Researcher: The target is para-nitrobenzyl esterase from the Mycobacterium tuberculosis complex, with this sequence: MVVDSCVAESRYGPVRGADDGRVKVWKGIRYAAPPLGDLRFRTPEPPERWTEVADATTFGPACPQPAIPNMPLDLGASQSEDCWSLNIWAPADTELGDGKPVMVWLHGGAYILGSGSQPLYNGRRLAASGDVVVVTVNYRLRALGFLDLSSFNTSRRRFDSNIGLRDVLAVLRWVADNIAVFGGDPEKVTLFGESARESSRPCSPPRRPRVCSRRRSPRAHRRHRSTTR

The starting minibinder is: PPLPVPPEDGVFLVEIAAPRPLNPRAFDVGLRHYFERARAIPDPRVRREAIRSLRRFERRVRAAPPGEVVSERVYLVLSAELLR

Computed backbone of the complex, before any changes:
Amino acid sequence: MVVDSCVAESRYGPVRGADDGRVKVWKGIRYAAPPLGDLRFRTPEPPERWTEVADATTFGPACPQPAIPNMPLDLGASQSEDCWSLNIWAPADTELGDGKPVMVWLHGGAYILGSGSQPLYNGRRLAASGDVVVVTVNYRLRALGFLDLSSFNTSRRRFDSNIGLRDVLAVLRWVADNIAVFGGDPEKVTLFGESARESSRPCSPPRRPRVCSRRRSPRAHRRHRSTTR
Amino acid sequence: PPLPVPPEDGVFLVEIAAPRPLNPRAFDVGLRHYFERARAIPDPRVRREAIRSLRRFERRVRAAPPGEVVSERVYLVLSAELLR
């Protein structure tokens, strides 16, 4: 099967993706100037324009995050602070101006982990079967507080929640300005966010929180999840 | 250090969120995706709870004021391939 290329003319410059006959996909599109140097820890600014076609056939880096030895995530990419990128899937029959609905999908990861390039968030099937444009994004990780708010007041003192909101707003502005050249309708955007939490089967709501406090006990997994005995 | 063994059924408690959609098709596609993950849950009790939570999420999102973000906690399969 031959994979063709496809070029979309964003307002900041052209990007080359891949077309496999079922979907068109662009990966690693810059939505803001890299958060490096003077921009480190600051509000995102628009990317500088470019004239030569940028390669968008591989995921951009995931944003820096700790390695959690007993909770590995397949990020789908290496890590770098140069991580302000997004990915777009569209049905292969999509043409500029088709005005398809757009799904912007924010990865989860307990406010410290994750990426838009995880296989869990691969938009291929959704785009093809749903006839929609799917966007996944990388954003600075100390920002997940707006999607998982219940415990985050204390975390917010350590993490600047405004930074996460600013990254998401930069993505939404980029989508509004550019998604039409990928066949999306900027007036038909729906945002979905996810945050994965530790799995537990519904147990009878006991009452005796003997010891297990997920927030306090670093050994919440000591329950072994033991399906075995 | 060795990685923990994932849950055998690949079911995790996931917080999902969406604002009131301006166009229902993208929301419907996303919801269908979540219903597929819920229906894949092997334990029928957990599966029923997941489906109940998704219906509640749908109702709450469609009833929300414009711009308000709704979230819901839902048991969902993360796919056996994605869970290792």

Modeller: Every structure and every effect on binding here comes from a computer prediction, not a measurement.

Researcher: The first trial changes Y to W at binder position 34, in the first helix. The tyrosine hydrogen-bonds to the target's W105 and E194 and rests against F192. How does predicted binding shift, if at all?

Modeller: It shifts sharply downward, and the binder can no longer be placed reliably. Tryptophan is bulkier and has no hydroxyl, so it probably fits this site poorly. We keep the starting design.

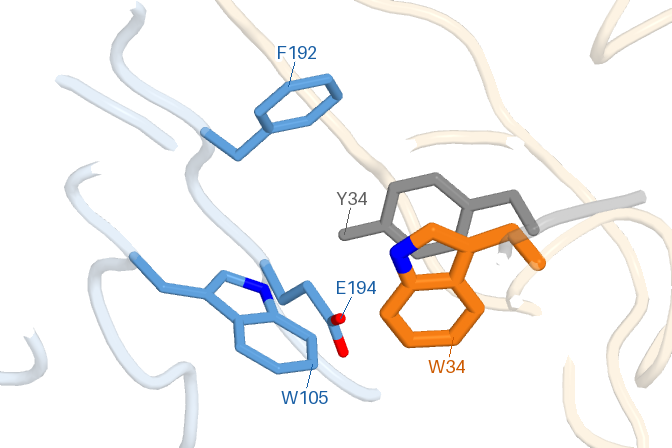
Y to W at position 34 near the target's W105, F192 and E194, with the old side chain gray, the new one orange and target residues blue. Here and below, any dashes link polar atoms that lie close in one sampled model; the discussion ignores those that don't recur across predictions.

Researcher: Next come I to Q at position 16 and L to W at position 31. I16, in the first strand, grazes the target's G193 and E194, while L31, in the first helix, grazes F192. Is this predicted to be a better binder?

Modeller: No, a much worse one, with no dependable placement. Making a hydrophobic position polar or enlarging one could disturb the binder's own packing, but neither change can be blamed individually.

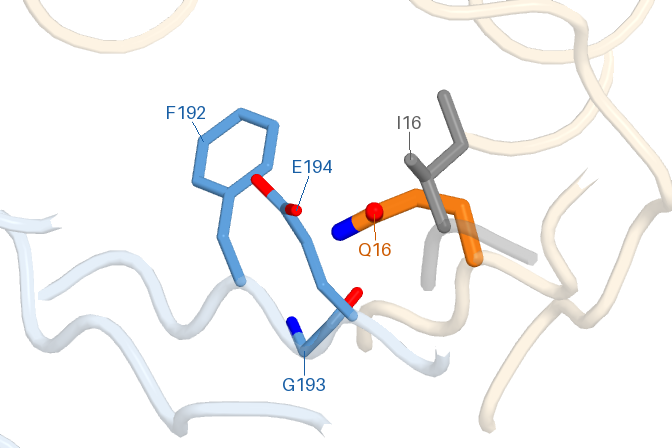
I to Q at position 16, with the target's F192, G193 and E194.

Researcher: A18, in the binder's first strand, lies against the target's F192. After A to L at position 18, how does it compare with the best design so far?

Modeller: It is predicted to bind far worse, and its position on the target becomes uncertain. This strand pairs with a target strand through backbone hydrogen bonds, and leucine may be too long to let them sit together.

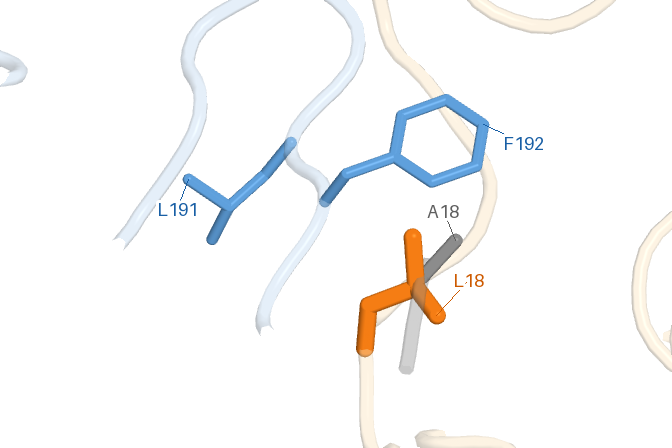
A to L at position 18, beside the target's L191 and F192.

Researcher: How does binding shift with V to Y at position 29 and D to E at position 43? V29, in the first helix, nestles against the target's L126, G130 and V132. D43 is in a loop without lasting target contact.

Modeller: Downward in the prediction, with no trustworthy arrangement of the complex. A large ring could crowd the patch that valine fits, though the loop change may contribute too.

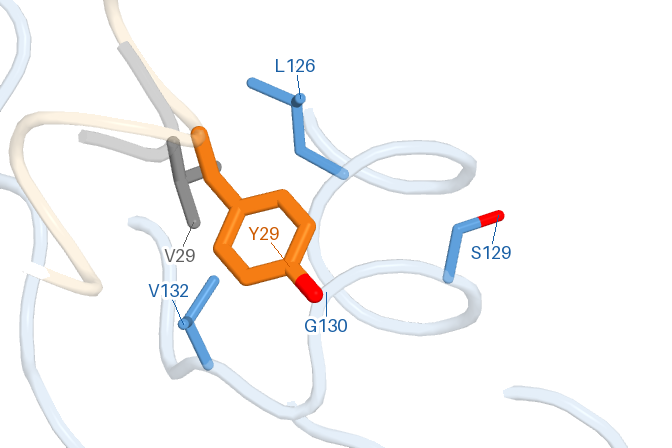
V to Y at position 29, among the target's L126, S129, G130 and V132.

Researcher: P7 sits in a loop near the binder's start and has no persistent contact with the target. Does P to E at position 7 make a better binder?

Modeller: No, predicted binding is about the same. The binder settles differently, but glutamate finds no steady partner either, which may be why it adds nothing. Proline stays.

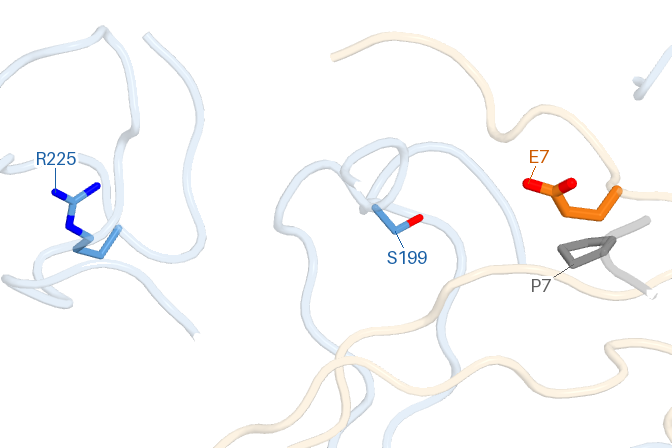
P to E at position 7, with the target's S199 and R225.

Researcher: Now take F to W at position 57 and L to V at position 82. F57, in the second helix, brushes the target's F192, and L82, in the third, has no regular contact. How does this variant compare?

Modeller: It is expected to bind worse than the best design so far, and no clear binding arrangement emerges. Either size change might upset the helices' packing, but the contacts don't tell us why it loses.

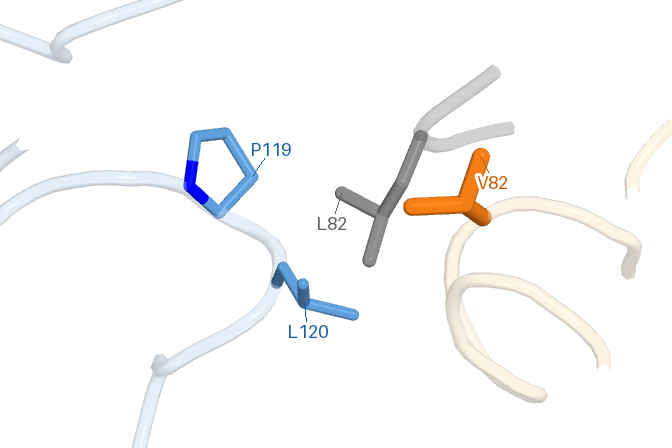
L to V at position 82, with the target's P119 and L120.

Researcher: Back to the binder's Y34 and its contacts with the target's W105, F192 and E194. Which way does Y to T at position 34 move binding?

Modeller: Steeply downward, the model predicts, leaving the placement in doubt. Threonine keeps a hydroxyl, but presumably lacks the reach and the flat surface of the tyrosine ring.

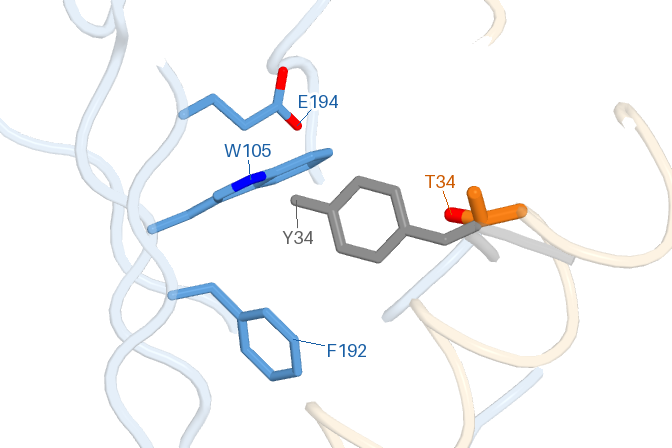
Y to T at position 34, facing the target's W105, F192 and E194.

Researcher: Does Y to D at position 34, replacing those same contacts, improve the binder?

Modeller: No, it is predicted to be far worse, again without a reliable placement. Aspartate removes the ring and would bring negative charge toward the target's E194. Since larger, smaller and charged replacements all lose, tyrosine's particular shape and chemistry seem to matter.

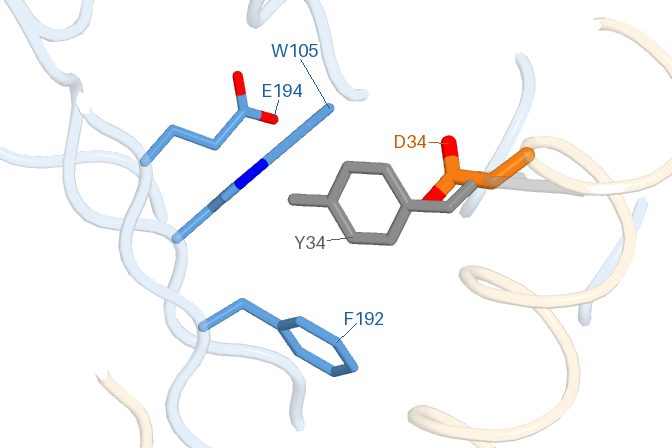
Y to D at position 34, alongside the target's W105, F192 and E194.

Researcher: V14, in the binder's first strand, lightly touches the target's E194, S195 and A196. How does V to Q at position 14 compare with the best design so far?

Modeller: Its computed binding is worse, and the model is unsure where it sits. Valine's branched side chain favors a strand, so a longer, polar glutamine may loosen this stretch. The starting design still leads.

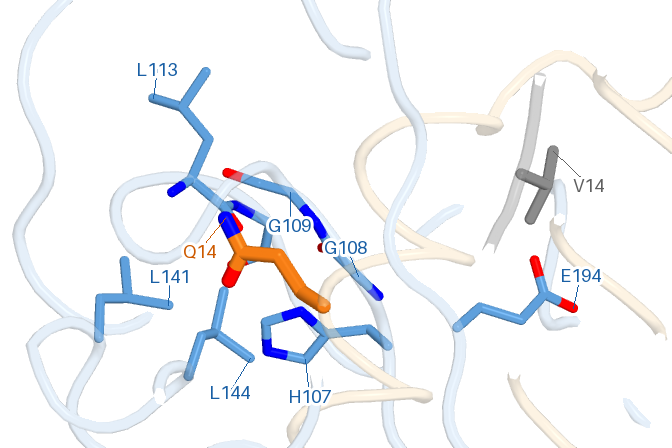
V to Q at position 14, with target residues including H107, L113, L141, L144 and E194.

Researcher: The backbone of the binder's A17 hydrogen-bonds to that of the target's G193. Does binding shift with A to S at position 17?

Modeller: It shifts upward in the prediction, making this the best design so far. Serine keeps the same backbone bond, so the contacts don't explain the gain. It is at least small enough to leave the strand pairing intact.

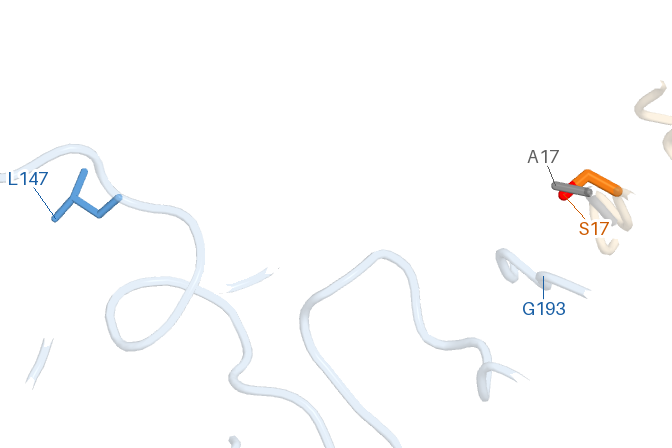
A to S at position 17, near the target's L147 and G193.

Researcher: With S17 in place, we have A to V at position 18 and P to E at position 19. A18 now only skims the target's L191, and P19 leans against it. Do these make a better binder?

Modeller: Yes, a much better one by prediction, and both are carried forward. V18 rests against the target's F192, and E19 forms a backbone hydrogen bond with L191. The binder's P21 also meets the target's T190, and its R25 bonds to the backbone of G130. Proline has no backbone NH to donate, so replacing it plausibly extends the strand pairing, while valine suits a strand. This trial cannot divide the credit.

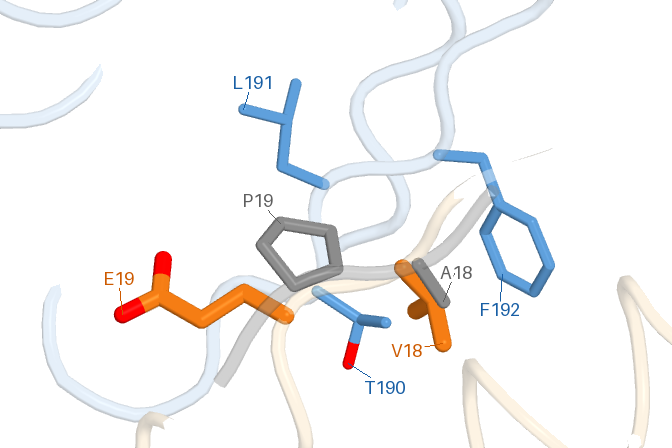
A to V at position 18 and P to E at position 19, along the target's T190, L191 and F192.

Researcher: R84, at the binder's tail, makes no sustained target contact. After R to D at position 84, how does it compare?

Modeller: It is predicted to bind comparably, so arginine stays. Aspartate also lacks a partner, which probably makes the charge reversal unimportant. Elsewhere, the binder's F27 and Y34 lose contact with the target's F192, A80 leaves L120, and R73 approaches the similarly charged R197, with little net effect.

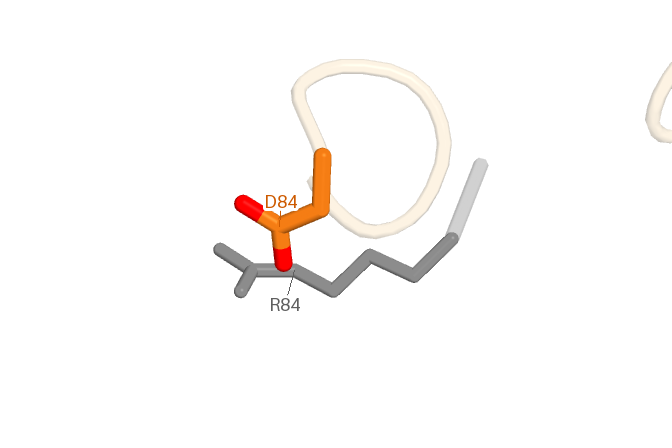
R to D at position 84, with no target residue close enough to draw.

Researcher: The binder's V18 lies against the target's F192. How does binding shift with V to A at position 18, keeping E19?

Modeller: Predicted binding drops, so valine contributes in its own right and stays. Alanine still reaches F192, but the binder repositions. Its S17 gains a hydrogen bond to the target's G193 backbone, while Y34 and A80 lose their packing against E194 and L120. Given leucine's result in the starting design, I infer that a compact, branched side chain fits best.

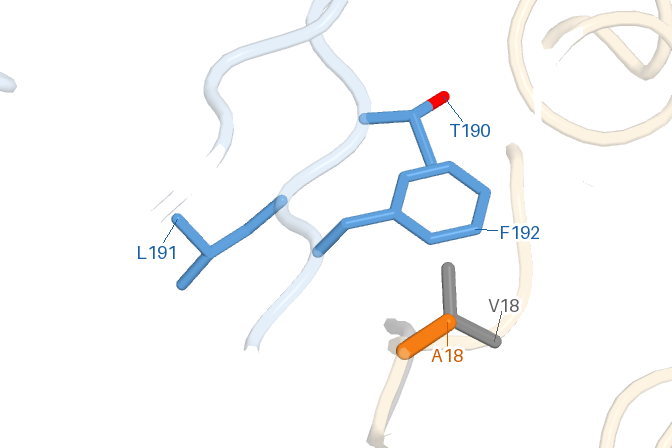
V to A at position 18, next to the target's T190, L191 and F192.

Researcher: In the best design so far, V14 sits against the target's E194. Does V to D at position 14 make a better binder?

Modeller: No, the prediction is far worse, with no credible placement. Like glutamine, aspartate gives up a hydrophobic, strand-favoring side chain, and its charge may also be repelled by E194.

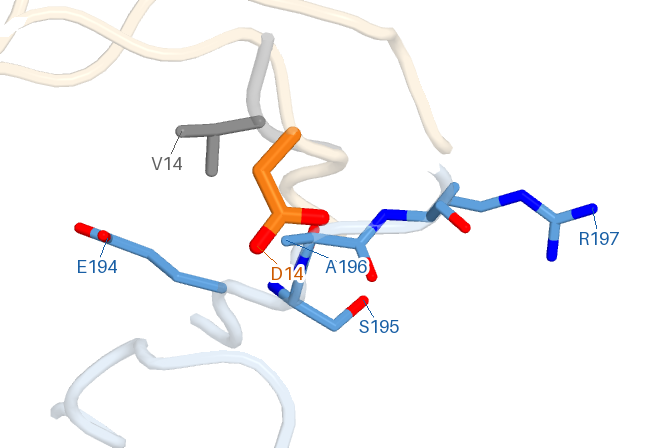
V to D at position 14, beside the target's E194, S195, A196 and R197.

Researcher: F12, in the loop before the binder's first strand, just reaches the target's S199. How does F to P at position 12 compare?

Modeller: It is predicted to bind better and becomes the best design so far. Proline has no steady target contact, but the binder moves, and its S79 hydrogen-bonds to the target's L120 backbone. Meanwhile, its R25 loses the bond to G130 and nears the positive K188, V29 leaves L126, and Y34 stops packing against E194. Proline may stiffen the loop, but this mixed exchange doesn't clearly explain the gain.

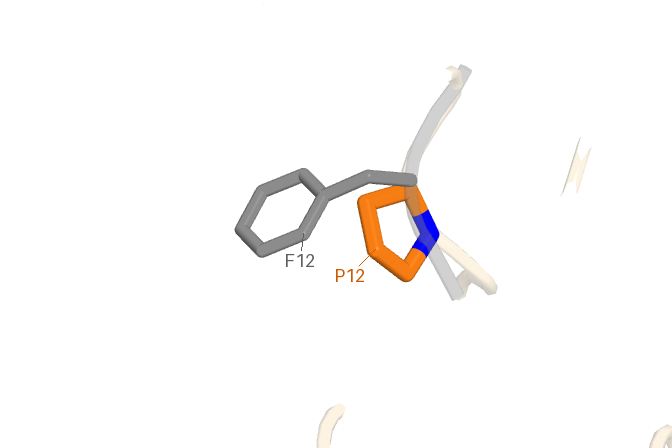
F to P at position 12, with no target residue near enough to show.

Researcher: A80, in the binder's third helix, has glancing contact with the target's P119 and L120. Does A to F at position 80 shift binding?

Modeller: Not appreciably, according to the prediction, so alanine stays. F80 lies against the target's W105, Y121, N122 and L126 and makes a backbone hydrogen bond with L120. The binder shifts, and its Y34 gains packing against W105. However, its A26 and F27 leave the target's M103 and F192, and E36 loses its salt bridge to R125. The gains and losses appear to cancel.

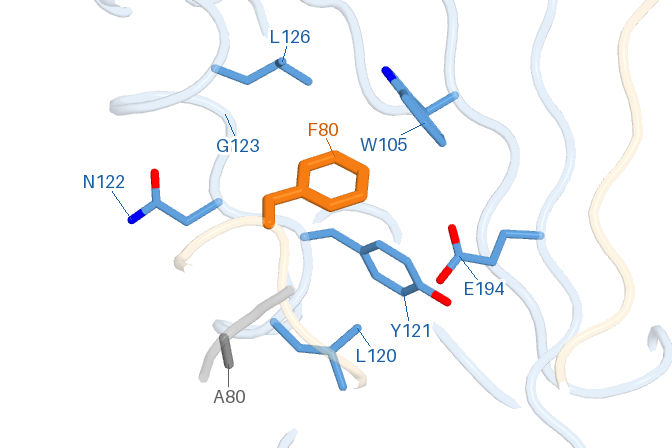
A to F at position 80, among target residues including W105, L120, Y121, N122 and L126.

Researcher: Which design is best overall?

Modeller: The one carrying P12, S17, V18 and E19. It has a confidently modelled interface and is predicted to bind far better than the start. Its sequence is: PPLPVPPEDGVPLVEISVERPLNPRAFDVGLRHYFERARAIPDPRVRREAIRSLRRFERRVRAAPPGEVVSERVYLVLSAELLR

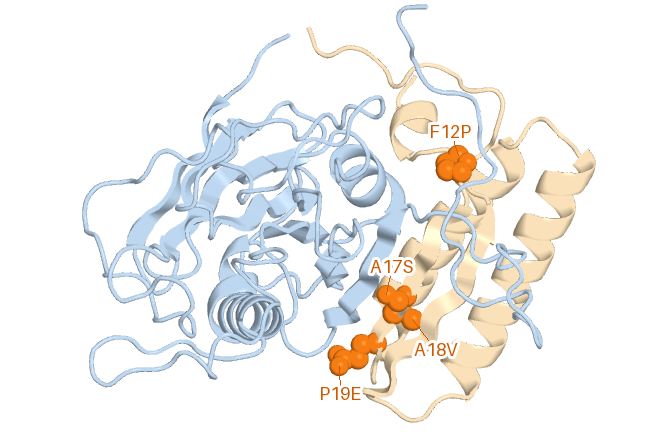
The final complex, with the target pale blue, the binder pale orange and the side chains that differ from the start as orange spheres.

Researcher: What does this target want from a binder?

Modeller: The predictions favor a strand whose backbone at binder positions 15, 17 and 19 pairs with the target's S195, G193 and L191. They prefer valine at 14 and 18, small serine at 17, and probably a free backbone NH at 19, with proline in the preceding loop at 12.

They also favor keeping tyrosine at 34 against the target's F192. In the same binder helix, F27 meets F192, compact V29 meets G130 and V132, and H33 meets W105 and L126. E36 and R37 form salt bridges with the target's R125 and E194, although these positions are not varied here.

The predictions argue against polar or acidic residues at 14, leucine at 18, tryptophan, threonine or aspartate at 34, and possibly a large ring at 29. Changing charge at 7 or 84 offers no computed benefit, and neither does a bulky residue at 80 that gains contacts while others are lost.